Client: My target is an anaerobic benzoate catabolism transcriptional regulator from Eubacteriales, possibly just one domain.

Target sequence: MNEIIKTVGERLKHCRMRKGLSQEQLAEKCGLHPTYIGQVERGEKNATIESIWKIANALELPLEVLFEKLVEYYSEEENLSAQAYNILDTLSKDDQRLMLTILNCIVKFRNK

Starting nanobody, numbered sequentially: EVQLVESGGGLVQAGGSLRLSCVASGIGFRSGIRAWYRQPPGNERDWVATIYRDNTEYADSVKGRFTVSRDNAKNTLYLQMNSLEPEDTATYYCWDWGNNIWGQGTLVTVSS

Modelled complex:
Amino acid sequence: MNEIIKTVGERLKHCRMRKGLSQEQLAEKCGLHPTYIGQVERGEKNATIESIWKIANALELPLEVLFEKLVEYYSEEENLSAQAYNILDTLSKDDQRLMLTILNCIVKFRNK
Amino acid sequence: EVQLVESGGGLVQAGGSLRLSCVASGIGFRSGIRAWYRQPPGNERDWVATIYRDNTEYADSVKGRFTVSRDNAKNTLYLQMNSLEPEDTATYYCWDWGNNIWGQGTLVTVSS
């Protein structure tokens, strides 16, 4: 549980540093205290979803990127669902739709 | 087990070039954000470069001199460093966004 909080914090810190912002500058942009920013980045606070949203918006960071793959050690040999996700993620939306159509057809054939 | 191992550091003359490698094990590489950081002697870690899919971004201090790239088949991240200056002397680390892990670092010393 604390590892997730630490991971989110390090991701936010990374994005802040990329933008060349101090914690004080980021706090001003998102309407939070600089001390709170520091605590979030170090994983010392269970930040509210609202606070995370404010920080992410100030960094122009989509929440789906911030929360990407938070929980799991991926051994691709051991997690077939994650492997399938990673394969599809490399394709355009149109190709993803095609692959799902093909997959559904295969599943229906096997069930027969 | 997720691990990052940097290599390729060493002593180089100012104006020279060096290529660092970061080999990852136990993690999927393709969709994750990876970054290079460096820690000059007696200073904090500074962000150097980020790669996300085919997109790269660089700190102003290294733009035009450093190039980050990856080899997905070998699960390896590279940092090509050209036109090195003494100010580039640091321990260089790679960092994985997905698992929030750091490598052990590889020392680069640039002599005048």

Consultant: Every structure and outcome here is a computational prediction, judged at the interface rather than measured.

Client: Could T50E with N99K in the binder weaken the interaction?

Consultant: Unlikely; the predictions say it should strengthen. In CDR2, E50 keeps threonine's hydrogen bond to target H14 and adds a salt bridge to target R18, while binder E57 loses its own. In CDR3, K99 pairs with target E72. Complementary charges plausibly help, but the pose also shifts, so neither replacement earns sole credit. This becomes the working design.

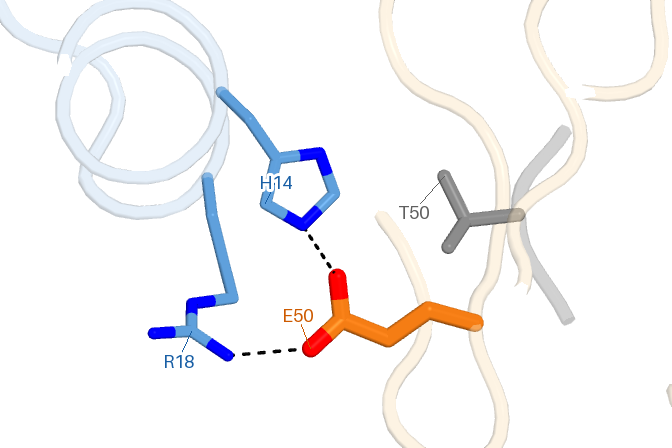
T50E beside target H14 and R18, with the old side chain gray, the new orange and target residues blue. In every panel, a dashed line is a polar contact in that particular model; the text goes by what most predictions agree on, which may be fewer bonds.

Client: Is binding worse or better with I27L, S31G, Y52F and W97R?

Consultant: Much worse, in the prediction, with no reliable pose. W97 lay against target R11, H14, C15, V65 and L66, and arginine probably suits that partly greasy, partly positive patch poorly. F52 also lacks the hydroxyl for tyrosine's hydrogen bond to target E68.

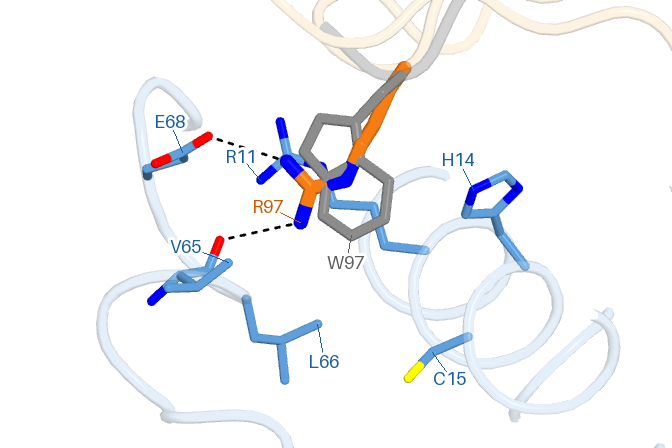
W97R with target R11, H14, C15, V65, L66 and E68.

Client: Indicate whether S31D, G32W, A35M and E50N together raise, lower or preserve binding.

Consultant: They lower predicted binding sharply, and the complex cannot be modelled confidently. Asparagine lacks E50's charge for target R18, and the larger CDR1 side chains might crowd the interface, but the cause stays uncertain.

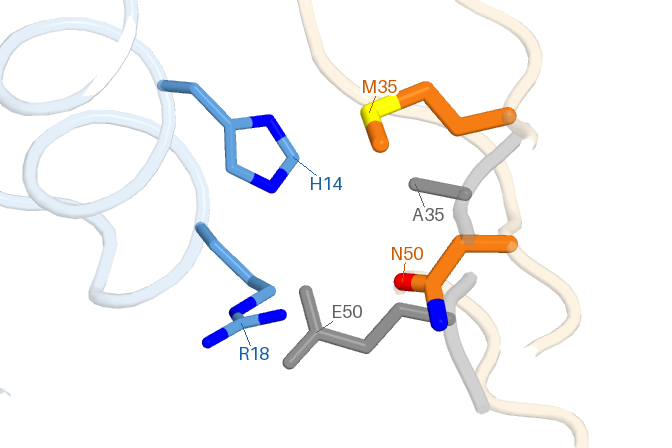
E50N and A35M near target H14 and R18.

Client: Should G32L with Y52D be considered a gain-of-binding mutant?

Consultant: Yes, it is predicted to gain binding. L32 gives CDR1 a contact with target E68 where glycine had nothing steady. That packing may outweigh the loss of Y52's hydrogen bond to E68 and W97's contact with target L66. Both replacements join the working design.

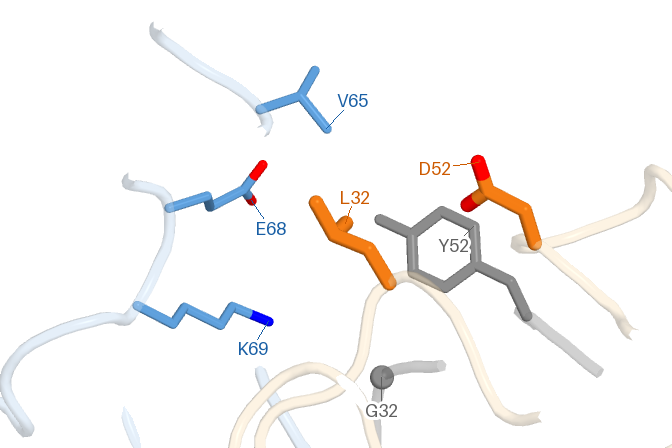
G32L and Y52D with target V65, E68 and K69.

Client: Describe the change in predicted affinity from I33L.

Consultant: Predicted affinity rises, and L33 is carried forward. Either side chain only grazes target H14 and R18 from CDR1, so the contacts don't explain the gain.

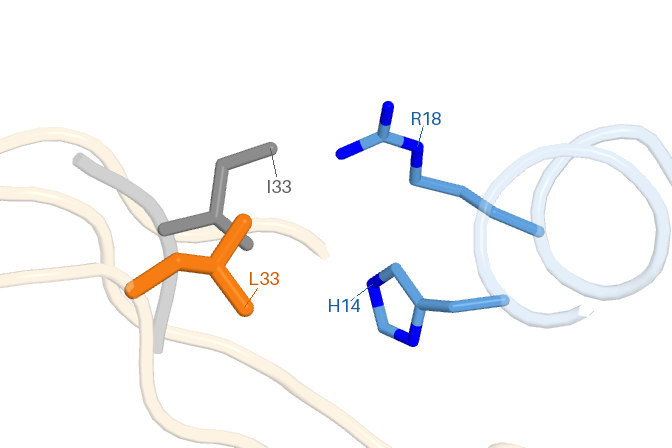
I33L near target H14 and R18.

Client: How's binding affected by R30G, D54G, N55R and G98T?

Consultant: Positively, in the model. The pose shifts, and position 30 trades arginine's salt bridge with target D89 for a backbone hydrogen bond to target K69, which glycine's flexibility may allow. T98 retains the backbone bond to target R11. G54 makes no lasting contact, and R55 sits near target R18, normally a repulsive pairing. All four enter the working design, with individual credit unknown.

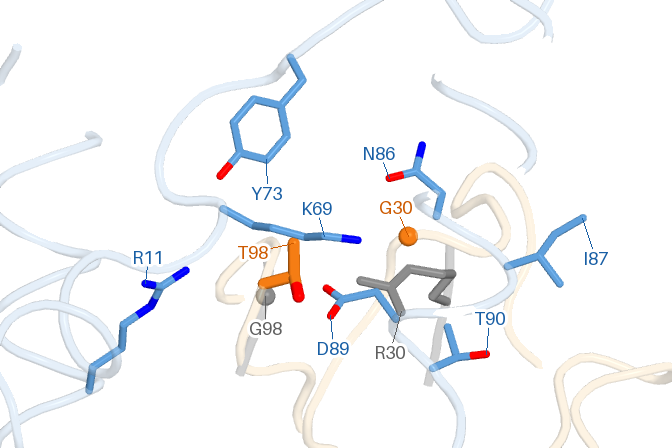
R30G and G98T with target R11, K69, Y73, N86, I87, D89 and T90.

Client: Could L32S with R34M weaken the interaction?

Consultant: Unlikely; predicted binding stays similar. Serine gives up L32's packing against target E68 and K69, binder R53 loses its salt bridge to E68, and position 34 remains out of contact. Perhaps CDR3 compensates, since W97 now hydrogen-bonds to E68 and T98 meets K69. The working design is unchanged.

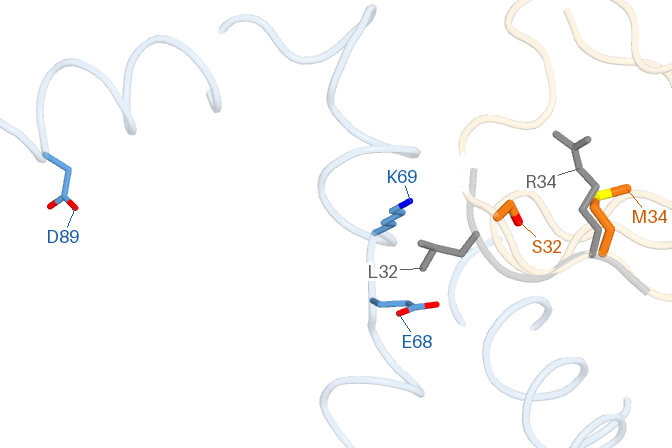
L32S and R34M with target E68, K69 and D89.

Client: Is binding worse or better with F29P, E50Q, R53L and K99V?

Consultant: It is expected to be far worse. Q50 keeps the hydrogen bond to target H14 but cannot form a salt bridge with R18. In CDR2, L53 abandons arginine's bridges to target E68 and D89. Those lost charge pairs probably outweigh V99's new contact with target Y73.

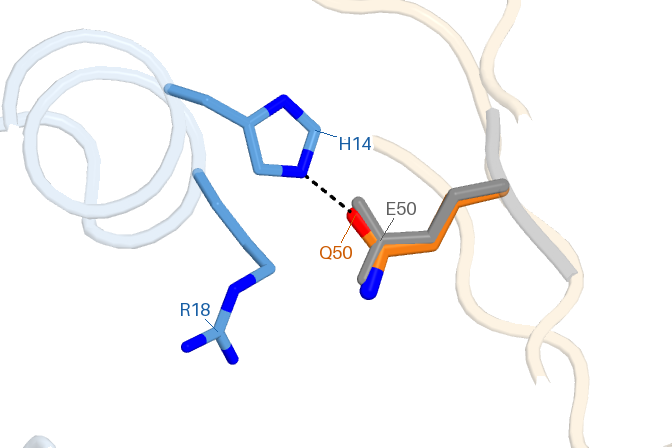
E50Q beside target H14 and R18.

Client: Do G30Y, S31H, L32W and N100H raise, lower or preserve binding?

Consultant: They lower it substantially in the prediction. Y30 reaches target E76 and N86 but forfeits the backbone bond to K69. W32 touches the same residues as leucine, and H100 in CDR3 adds a hydrogen bond to target T7. The extra bulk may fit poorly despite those contacts.

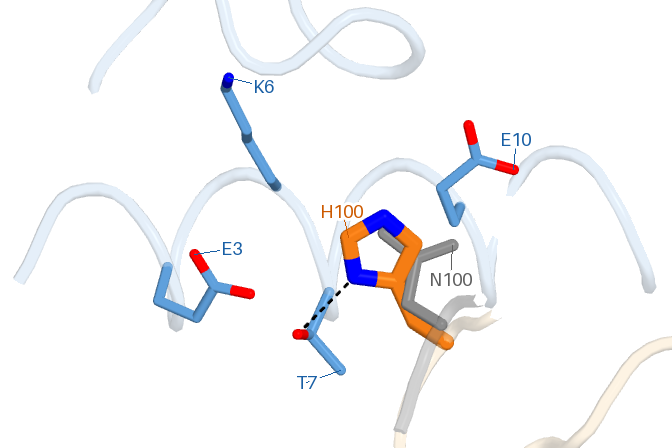
N100H with target E3, K6, T7 and E10.

Client: Is the mutant with G28P, F29W, R53S and N100Y a gain-of-binding variant?

Consultant: No, it is predicted to lose heavily, and no dependable pose emerges. Serine cannot reproduce R53's salt bridges, and tyrosine is much larger than N100, which rested against target T7 and E10. Either might contribute, as might reshaping CDR1.

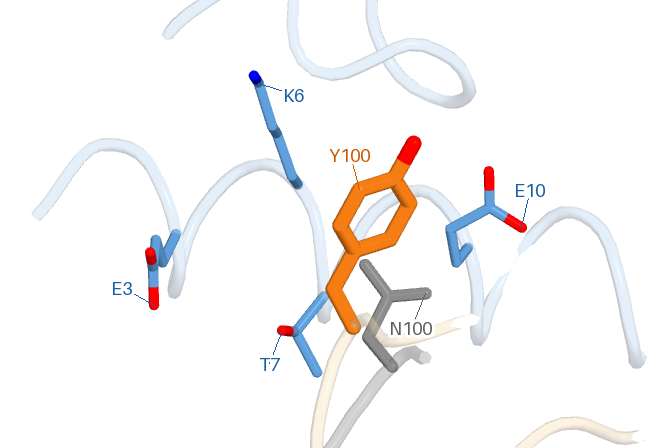
N100Y near target E3, K6, T7 and E10.

Client: What happens to predicted affinity with G30I, L32I, L33V and R53S?

Consultant: Predicted affinity falls steeply. I30 loses the backbone bond to target K69, I32 touches K69 but no longer E68, and V33 has no stable contact. S53 lets go of target E68, D89 and L91. CDR1 and CDR2 seem to loosen together.

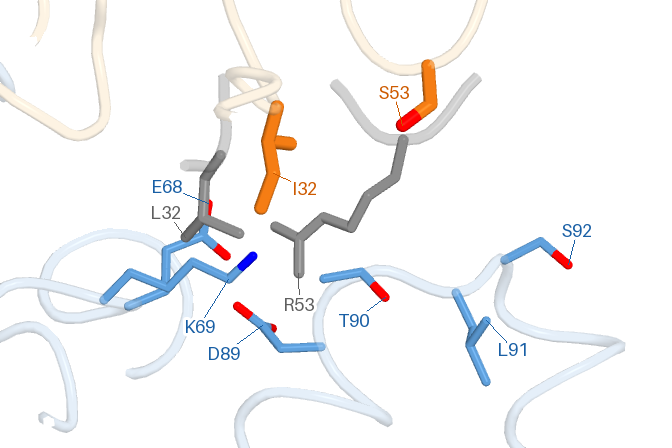
L32I and R53S with target E68, K69, D89, T90, L91 and S92.

Client: How's binding affected by E50K with N100K?

Consultant: Very negatively, the model suggests, though it finds no trustworthy pose. K50 would put a positive charge where glutamate paired with target R18, so repulsion is plausible. The part played by K100 cannot be separated.

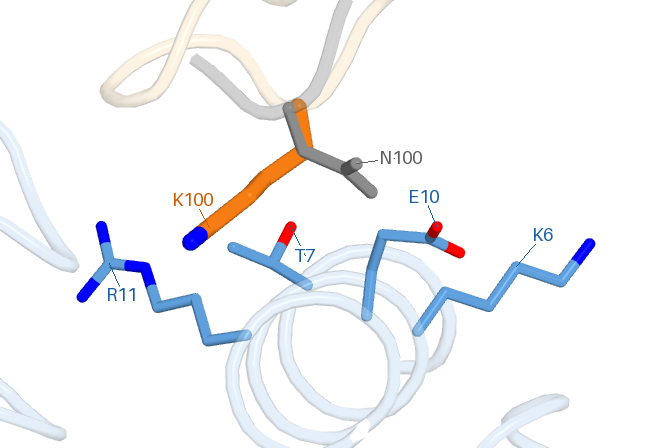
N100K laid onto the working design's pose, with target K6, T7, E10 and R11.

Client: Could N100Y alone weaken the interaction?

Consultant: Yes, it is predicted to weaken it greatly. Tyrosine keeps the contacts with target T7 and E10 and adds K6, yet binder T98 loses its backbone hydrogen bond to target R11. I infer that the ring disturbs how CDR3 sits against this helix.

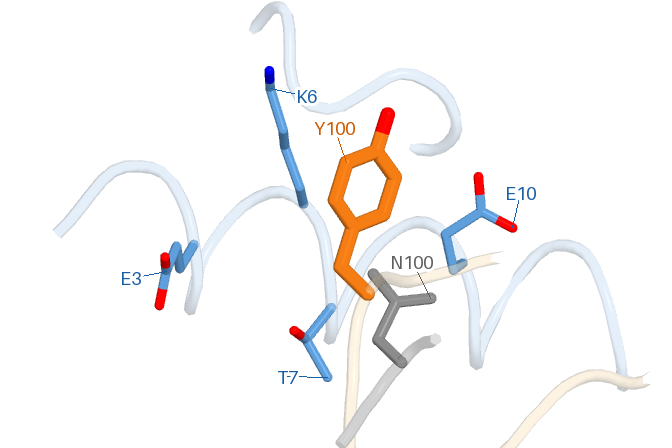
N100Y beside target E3, K6, T7 and E10.

Client: Is binding worse or better with F29M and N100H?

Consultant: Far worse, as modelled. M29 loses only a glancing touch on target N86, while H100 gains hydrogen bonds to target E3 and T7. The contacts don't account for the drop.

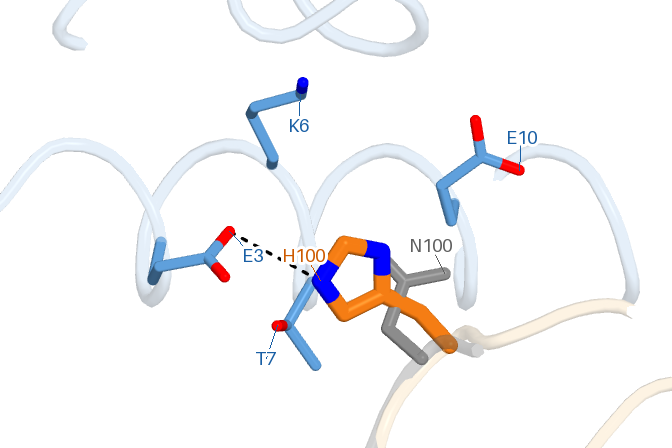
N100H near target E3, K6, T7 and E10.

Client: Indicate whether S31G, A35V, E50V and N100S raise, lower or preserve binding.

Consultant: They lower predicted binding. V50 still touches target R18 but loses both the salt bridge and the hydrogen bond to H14, a likely cost. V35 settles against H14, and S100 keeps asparagine's contacts. Elsewhere, binder L32 leaves target E68 and K69, and binder Y37 leaves target M17.

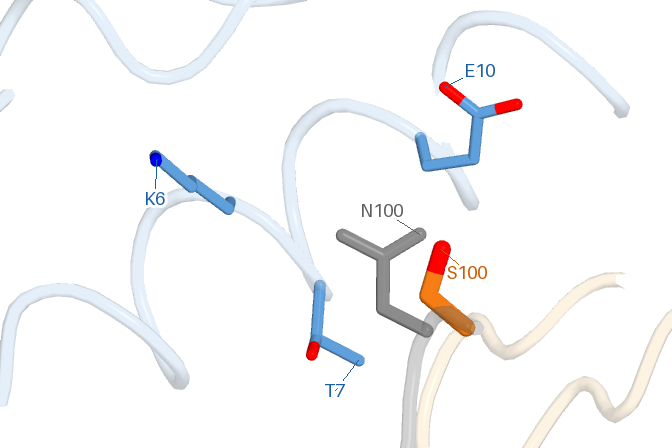
N100S with target K6, T7 and E10.

Client: Should F29Y, L32Q, R53H and W97F together count as a gain-of-binding mutant?

Consultant: No, a large loss is predicted. The smaller F97 ring retains target R11 and V65 but misses H14, C15 and L66, and H53 makes none of arginine's salt bridges. Q32's new hydrogen bond to the backbone of target D89 apparently cannot make up for that.

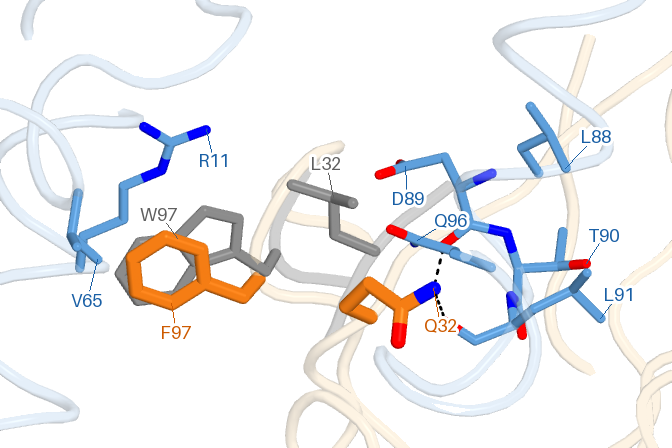
W97F and L32Q with target R11, V65, L88, D89, T90, L91 and Q96.

Client: Describe the change in predicted affinity from G30A, L32F, E50Y and R55G.

Consultant: Predicted affinity falls a long way. A30 and F32 lose hold of target K69, and Y50 lies against target H14 and R18 without glutamate's polar bonds. G55 removes the positive charge near R18, but any relief seems outweighed.

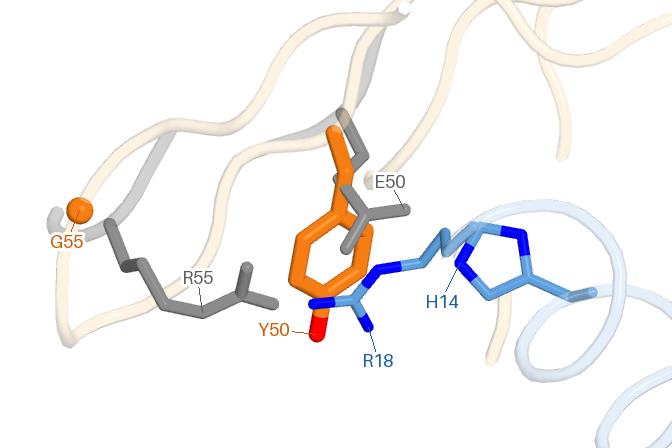
E50Y and R55G near target H14 and R18.

Client: How's binding affected by G28R with N100D?

Consultant: Negatively, and strongly so in the prediction. R28 finds no steady partner. D100 keeps asparagine's size and packing but places a negative charge beside target E10, which suggests repulsion.

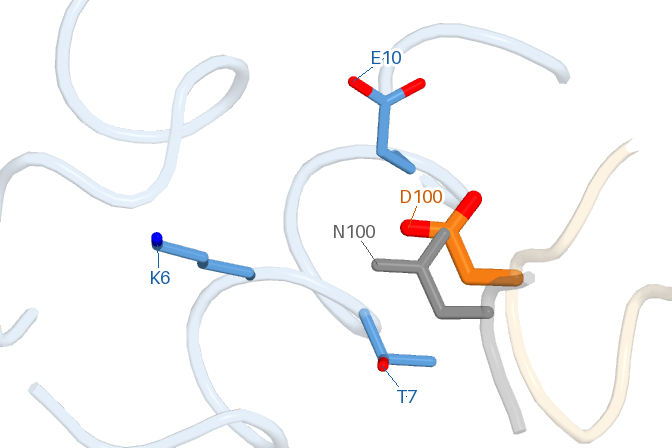
N100D beside target K6, T7 and E10.

Client: Could F29T with N100K weaken the interaction?

Consultant: Yes, a severe weakening is expected. T29 makes no lasting contact. K100 forms a salt bridge with target E3, but binder T98 loses its backbone bond to target R11, as with N100Y. A long side chain here may unseat CDR3 even when it finds an opposite charge.

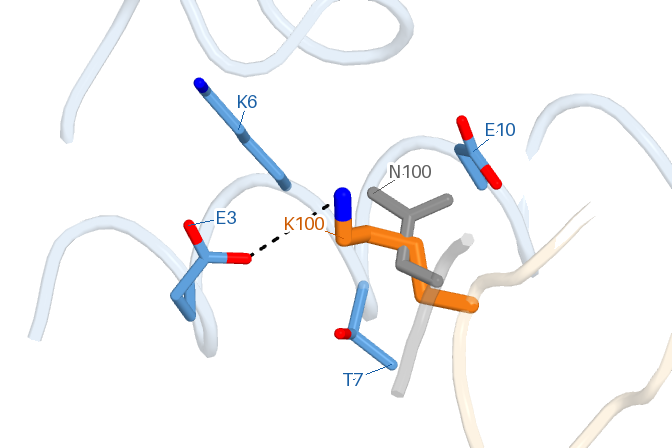
N100K with target E3, K6, T7 and E10.

Client: Which design is best overall?

Consultant: The working design carrying R30G, G32L, I33L, T50E, Y52D, D54G, N55R, G98T and N99K. Its interface is confidently modelled, and its predicted binding is far better than the starting nanobody's.

Its sequence is: EVQLVESGGGLVQAGGSLRLSCVASGIGFGSLLRAWYRQPPGNERDWVAEIDRGRTEYADSVKGRFTVSRDNAKNTLYLQMNSLEPEDTATYYCWDWTKNIWGQGTLVTVSS

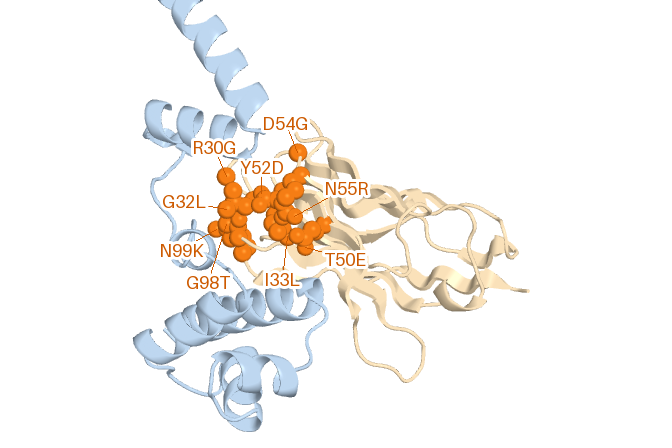
The whole final complex, with the target pale blue, the binder pale orange and side chains differing from the start as orange spheres.

Client: What does this target want from a binder?

Consultant: The predictions favor aromatic side chains along the target helix running from E10 to R18. Binder Y37, W47, W95 and W102 lie there, though none was varied. W97 appears to need its large ring to span target R11, H14, C15, V65 and L66, while the backbones of binder 97 and 98 hydrogen-bond to R11.

They also favor matched charges: binder E50 for target H14 and R18, and binder R53 for target E68 and D89. Every mutant that gave up either residue fared worse, although always alongside other replacements. In CDR1, glycine at 30 suits the backbone bond to target K69, and leucine is favored at 33. Leucine fits at 32, where serine was also tolerated alongside R34M.

Finally, the predictions favor keeping the small, neutral N100 against target T7 and E10. Avoid bulk or charge there, with the firmest evidence against tyrosine, and avoid a positive charge at binder 50. An added contact is a poor reason to accept a replacement that disturbs those already in place.